Scientist: The target is a DUF4399 domain-containing protein from Gemmatimonadota: MKKALIALALPLSFIACGSGNDTDAVENSMEEVESASVTIVTPMNGAQISGTQINVNLSSTVPIVPAGDLTEGTGHHHLYLNAELTPADQPVPTIPGSIVHMGDASATFTFEDVEPGDYTMIAVVADGVHVPLQPWVVDTVTFTVVSGN

The starting design is a 66-residue minibinder: SEFERDVRDLMALYGRLFMYVARRLAANGGLSPERRRQNLESSVRTMGQDFAEKLMEIIEKARRQQ

Structure prediction before any mutation:
């Protein structure tokens, strides 16, 4: 669920009625309002990772600031590894090895001592008191960890 | 002292954060009393963990500077 974000592009509106086709590919609609988003850059969806670590790299359109900073429109990263999202109106909990806060405003994190298997990771941006931003700023990937050499 | 200033600053920050949570919950008139309590308890737990971690960092910093 993503929000569209601004821009002031075409101040001109045009009533172009009467096309022969009813599929109005609305040209020029506009400037989409850019919505907040986060992306799990690594692991990529479908990746196969060798070894016992998962090295996570994130990117975000939301400005990332440390936990405790209440500046509107900002947040910091949280990760769920093989865990379901928790309720939107509660802070993200911590569970070692599974649900973590990246409260120093880092965009990278490493899970250690990971067993081989199939994994789902969810990245969530939450505010300075760890309550998920609304509408949700989340991304999900699935990947596999295999034994290293 | 630097230790006392660091603790004071941490206390002031978390005082503001708890007040922010309290105001946010009060402004949400749609929450049942039980849901409001659950949200407050969850917030206290998570911010308490943050506070404890940051306080331990201050203590370790002071210990290293002896």
């Amino acid at each position: 669920m993503k929000k569209a974000l601004i821009a002031l592009a075409l101040p001109l509106s045009f009533i172009a009625c009467g096309s022969g086709n009813d599929t109005d590919a609305v040209e020029n609609s506009m400037e989409e309002v850019e919505s907040a988003s986060v992306t799990i850059v690594t692991p990529m969806n479908g990746a196969q990772i060798s070894g016992t670590q998962i090295n996570v790299n994130l990117s975000s359109t939301v400005p990332i600031v440390p936990a405790g900073d209440l500046t509107e429109g900002t947040g910091h990263h949280h990760l769920y590894l093989n865990a379901e999202l928790t309720p939107a109106d509660q802070p993200v909990p911590t569970i070692p090895g599974s649900i973590v806060h990246m409260g120093d405003a880092s965009a990278t994190f490493t899970f250690e001592d990971v067993e081989p298997g199939d994994y789902t990771m969810i990245a969530v941006v939450a505010d300075g008191v760890h309550v998920p931003l609304q509408p949700w700023v989340v991304d999900t990937v699935t990947f596999t960890v295999v034994s290293g050499n | 002292s630097e230790f006392e200033r660091d603790v004071r600053d941490l206390m002031a920050l978390y005082g503001r954060l708890f007040m922010y949570v309290a105001r946010r919950l009060a402004a949400n008139g749609g929450l049942s009393p039980e849901r409001r309590r659950q949200n407050l308890e969850s917030s206290v737990r998570t911010m308490g963990q943050d506070f404890a971690e940051k306080l331990m960092e201050i203590i370790e910093k002071a210990r290293r500077q002896q």

How does it sit?

Colleague: Two helices lie against the target's loops. On helix 1, Leu17, Tyr20 and Val21 gather around target Val129, while Arg24 pairs with target Asp127. Helix 2 runs from target Asp89 past Pro91 to Thr94 and His130. All structures and outcomes here come from computation, not experiment.

Scientist: Binder Arg35, on helix 2, forms a salt bridge with target Asp89. Tell me whether Arg35 to Glu affects binding.

Colleague: It doesn't appear to in the predictions. Glu35 has no steady partner, binder Asn39 gains contact with target Gln90, and binder Thr46 leaves target Pro91. The bridge seems dispensable, and the starting design remains the current lead.

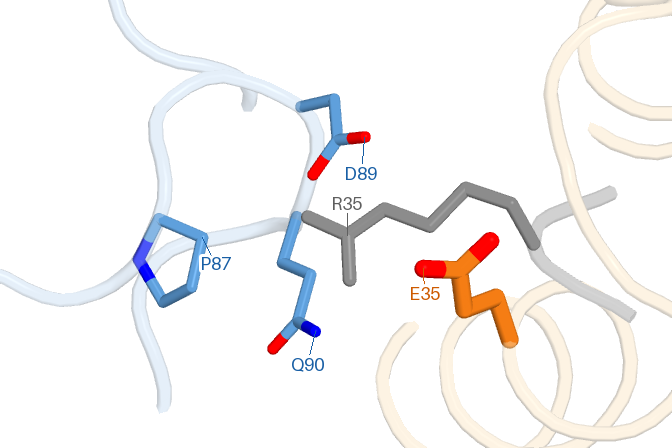
Arg35 to Glu near target Asp89 and Gln90, with the old side chain gray, the new one orange and target residues blue. Each close-up shows one of several predicted models, with close polar atoms joined by dashes; the text goes by what most predictions agree on, which may be fewer bonds.

Scientist: On helix 1, Arg24 bridges to target Asp127 and rests against Val131. Does Arg24 to Leu weaken or strengthen the association?

Colleague: It is predicted to weaken it greatly, and no reliable pose emerges. Leucine is shorter and uncharged, so losing the pairing with the target's carboxylate is the likely cause.

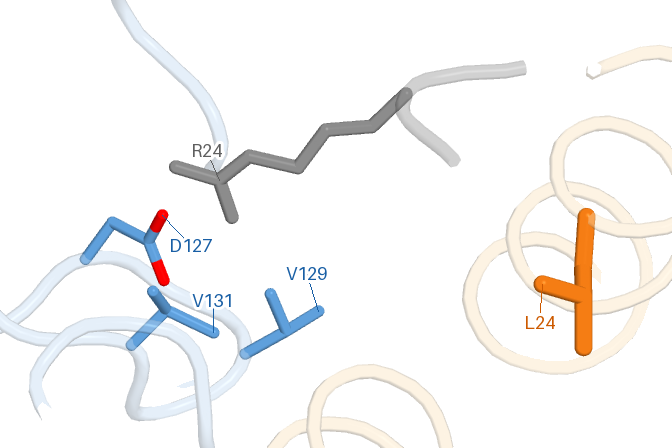
Arg24 to Leu, overlaid on the earlier pose beside target Asp127 and Val131.

Scientist: Thr46, on helix 2, touches target Pro91. Is Thr46 to Val likely to hurt the interaction?

Colleague: No, it is expected to help a great deal. Val46 sits against target His130. A methyl replaces the hydroxyl at nearly the same size, which probably suits the neighboring rings and avoids burying a polar group. This design becomes the current lead.

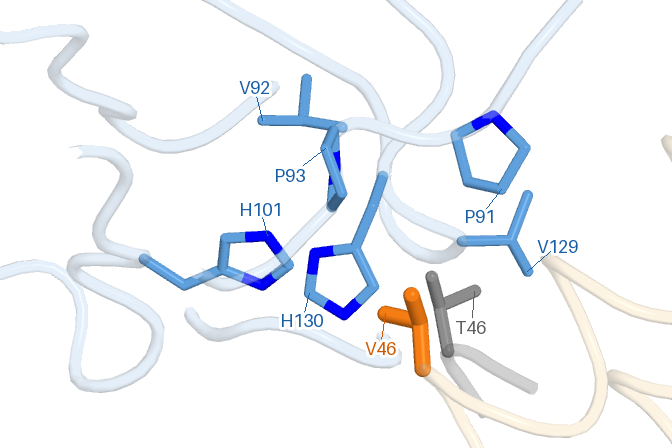
Thr46 to Val among target Pro91, Pro93 and His130.

Scientist: Asp50, on helix 2, lies against target His130 and hydrogen-bonds to it. Give me a call on Asp50 to Gly: keep, cut, or indifferent?

Colleague: Cut; predicted binding worsens sharply, and the binder can't be placed with confidence. Glycine removes the hydrogen-bonding side chain and may also loosen the helix.

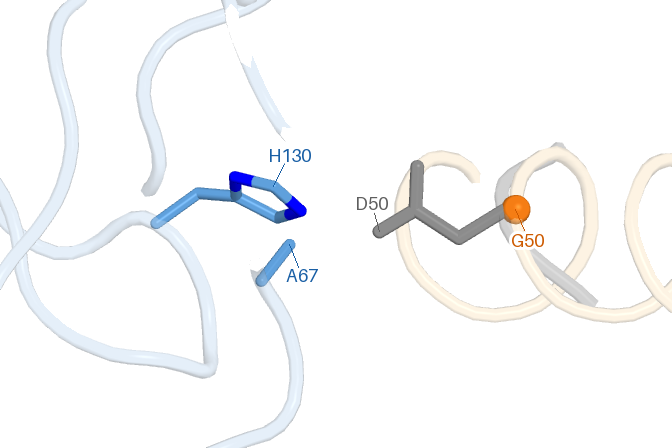
Asp50 to Gly, overlaid on the earlier pose near target Ala67 and His130.

Scientist: Back to binder Arg24, the partner of target Asp127 and Val131. What does Arg24 to Asp do to the strength of the complex?

Colleague: It weakens the modelled complex severely, leaving no dependable pose. Aspartate could repel target Asp127, but neutral leucine also fares badly, which points to the loss of arginine's charge and reach.

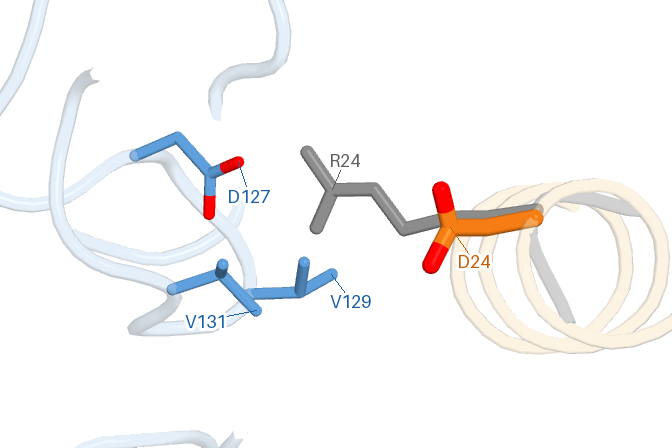
Arg24 to Asp, overlaid on the earlier pose beside target Asp127 and Val131.

Scientist: Leu17, on helix 1, contacts target Gly68, Leu70 and Val129. Tell me whether Leu17 to Met affects binding.

Colleague: It isn't predicted to. Met17 keeps target Gly68 and Val129 but loses Leu70. Elsewhere the binder gains packing on target Gly68, Asp89 and Gln90, while losing its Val131 contact and its hydrogen bond to Thr94. Flexible, nonpolar methionine seems an adequate substitute, but the current lead keeps leucine.

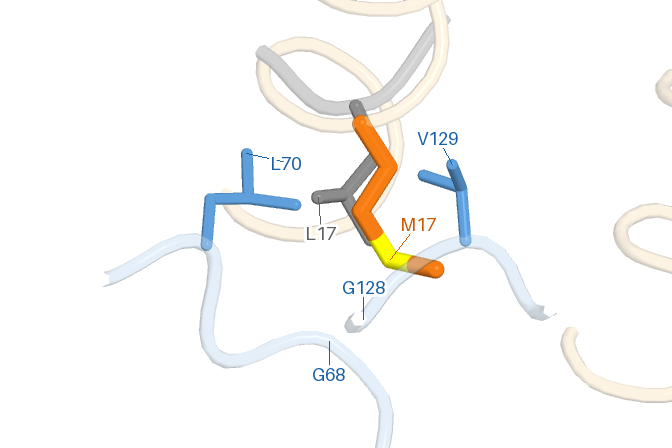
Leu17 to Met beside target Gly68, Leu70 and Val129.

Scientist: Met47, on helix 2, leans on target Val129. Does Met47 to Leu weaken or strengthen the association?

Colleague: It strengthens it, by prediction. Leu47 still meets target Val129, while binder Val46 adds contact with target Pro91 and binder Asn39 with target Asp89. The less flexible leucine may seat the helix better. The current lead now carries Val46 and Leu47.

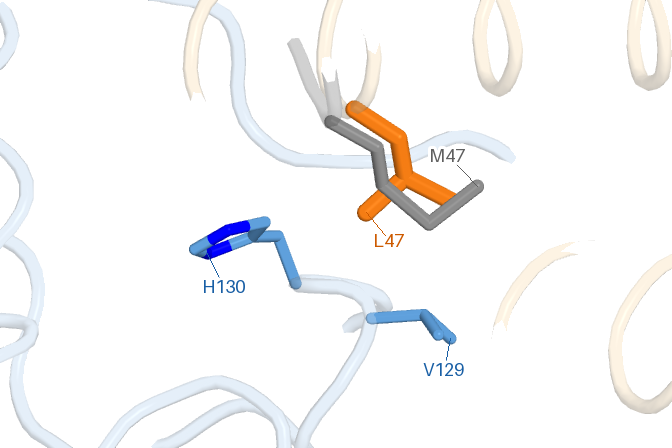
Met47 to Leu beside target Val129 and His130.

Scientist: Binder Val46 now touches target Pro91 and His130. Is Val46 to His likely to hurt?

Colleague: Yes, the predicted loss is large. His46 hydrogen-bonds to the backbone of target Val92 and Thr94 and touches Val92 and Pro93, but gives up both of valine's partners. The new bonds apparently can't replace a compact nonpolar fit.

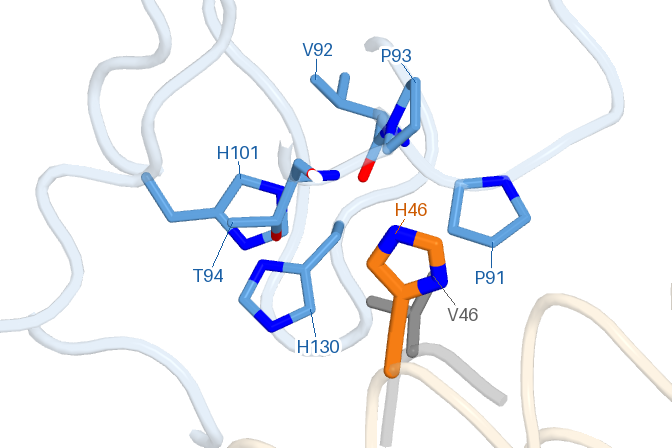
Val46 to His near target Pro91, Val92, Pro93, Thr94 and His130.

Scientist: Asn39, on helix 2, hydrogen-bonds to target Gln90 and to both the backbone and side chain of Asp89. Your call on Asn39 to Lys: keep, cut, or indifferent?

Colleague: Cut; computed binding worsens. Lys39 trades that network for a salt bridge with target Asp89, and binder Arg24 loses target Asp127 and Val131. A short amide, able to both donate and accept hydrogen bonds, probably fits this loop better.

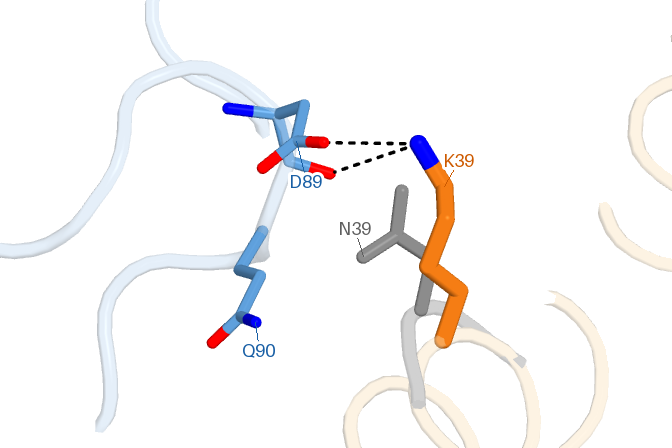
Asn39 to Lys beside target Asp89 and Gln90.

Scientist: Ser42, on helix 2, sits against target Gln90 and Pro91. What does Ser42 to Leu do to the complex?

Colleague: It is predicted to weaken it greatly. Leu42 touches the same residues, so the contacts don't explain the drop. There may be room only for a small side chain.

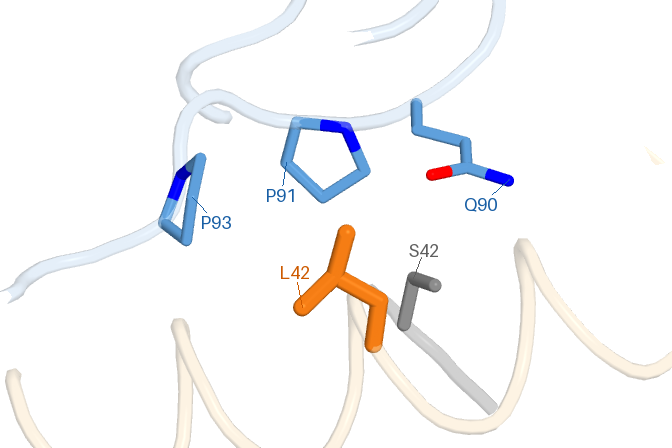
Ser42 to Leu near target Gln90, Pro91 and Pro93.

Scientist: Tyr20, on helix 1, covers target Leu70 and Val129. Tell me whether Tyr20 to Trp affects binding.

Colleague: It seems to: predicted binding weakens. Trp20 keeps both partners, leaving no obvious cause, though its larger double ring may fit less comfortably.

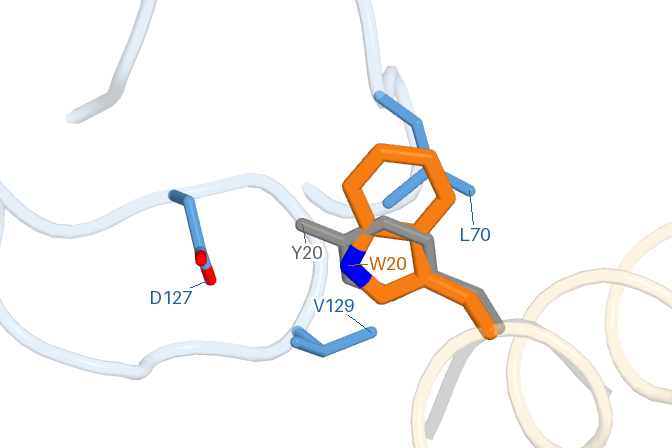
Tyr20 to Trp near target Leu70, Asp127 and Val129.

Scientist: Returning to binder Val46, against target Pro91 and His130, does Val46 to Phe weaken or strengthen the association?

Colleague: It weakens it sharply in the model. Phe46 keeps target Pro91 and reaches Pro93 and the strand residue His101, but loses His130. Binder Leu31 gains contact with target Asp89, while binder Asn39 loses much of its network. As with histidine, a ring is probably too bulky here.

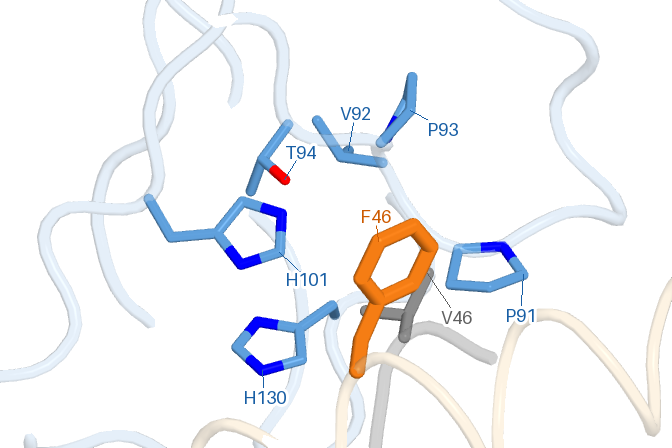
Val46 to Phe among target Pro91, Pro93, His101 and His130.

Scientist: Binder Tyr20 still rests on target Leu70 and Val129. Is Tyr20 to Phe likely to hurt?

Colleague: No, the interaction is expected to stay about the same. Phe20 holds both contacts, suggesting that the ring matters more than the hydroxyl. The current lead retains tyrosine.

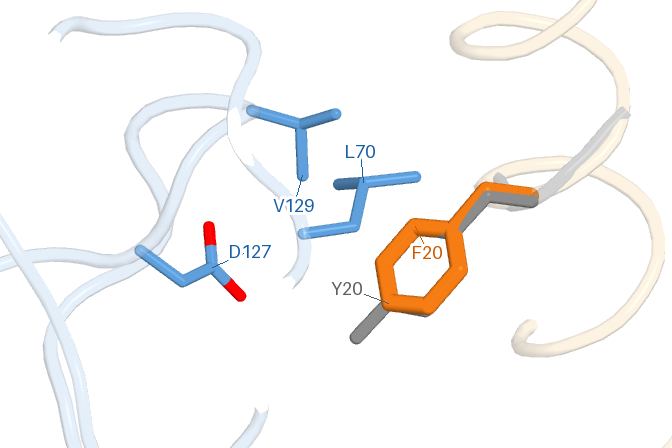
Tyr20 to Phe near target Leu70, Asp127 and Val129.

Scientist: Take binder Asp50 again, hydrogen-bonded to target His130. Is Asp50 to Leu a swap to keep, cut, or treat as indifferent?

Colleague: Cut; predicted binding is far worse, with no trustworthy pose. Leucine favors helices, so glycine's flexibility is unlikely to be the whole story. Both swaps remove the carboxylate, which target His130 appears to need.

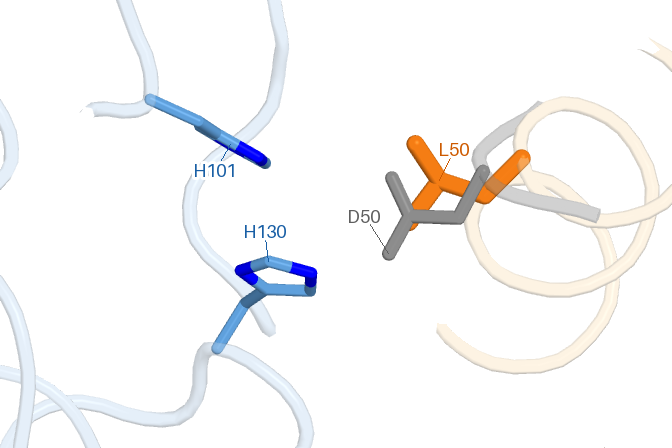
Asp50 to Leu, overlaid on the earlier pose near target His101 and His130.

Scientist: Leu13, on helix 1, only grazes target Gly68. What does Leu13 to Arg do to the strength of the complex?

Colleague: It lowers the predicted strength. Arg13 finds no lasting partner, and binder Asn39 loses some of its hold on target Asp89 and Gln90. The effect may be indirect, since local contacts don't account for it.

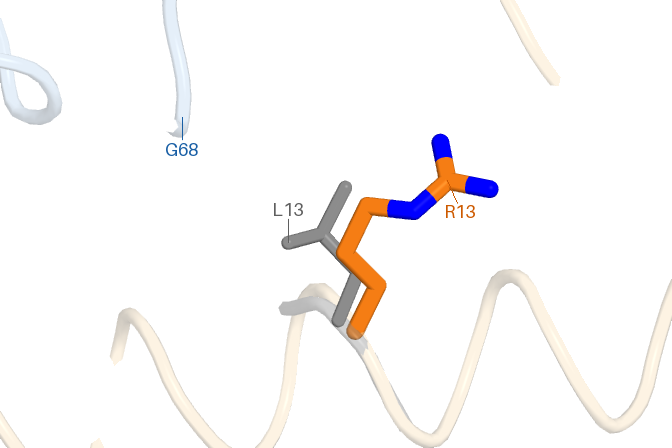
Leu13 to Arg near target Gly68.

Scientist: Binder Leu17 spans target Gly68, Leu70 and Val129. Tell me whether Leu17 to Tyr affects binding.

Colleague: It seems to: modelled binding weakens greatly. Tyr17 loses target Leu70, and binder Gln49 loses its hydrogen bond to target Thr94. The methionine design loses those too without penalty, so the rigid, bulky ring is the likelier cause.

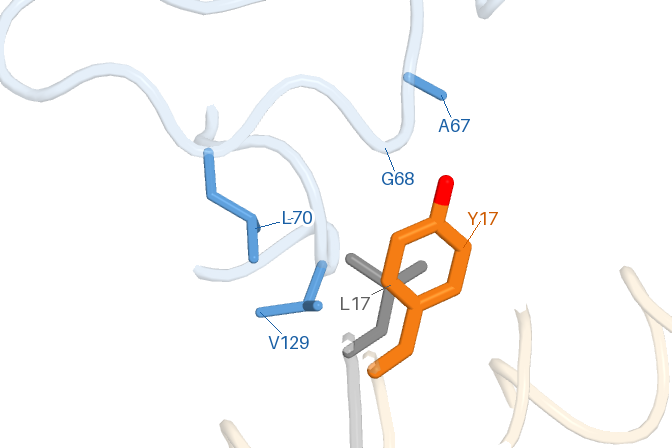
Leu17 to Tyr beside target Gly68, Leu70 and Val129.

Scientist: Which design ranks best overall?

Colleague: The one carrying Thr46 to Val and Met47 to Leu, with a confidently modelled interface and far better predicted binding than the start: SEFERDVRDLMALYGRLFMYVARRLAANGGLSPERRRQNLESSVRVLGQDFAEKLMEIIEKARRQQ

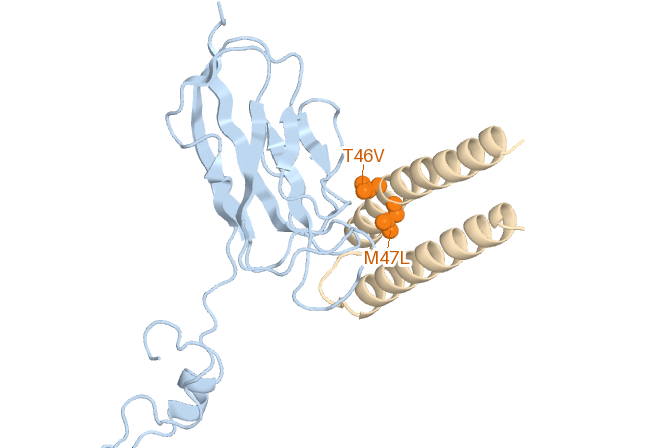
The final complex, with the target pale blue, the binder pale orange and the changed side chains, Val46 and Leu47, as orange spheres.

Scientist: What does this target want from a binder?

Colleague: The predictions favor two charged anchors, binder Arg24 facing target Asp127 and binder Asp50 facing target His130. They also favor nonpolar cover around target Val129, with leucine or methionine at binder position 17, tyrosine or phenylalanine at 20, and leucine at 47. Along the target loop from Asp89 to Pro91, they prefer compact binder residues: hydrogen-bonding Asn39, small Ser42 and nonpolar Val46.

They argue against replacing either anchor, adding bulk at binder positions 17, 20, 42 or 46, or putting long, positively charged side chains at 13 or 39. Binder position 35, despite its salt bridge, is predicted to tolerate even a charge reversal.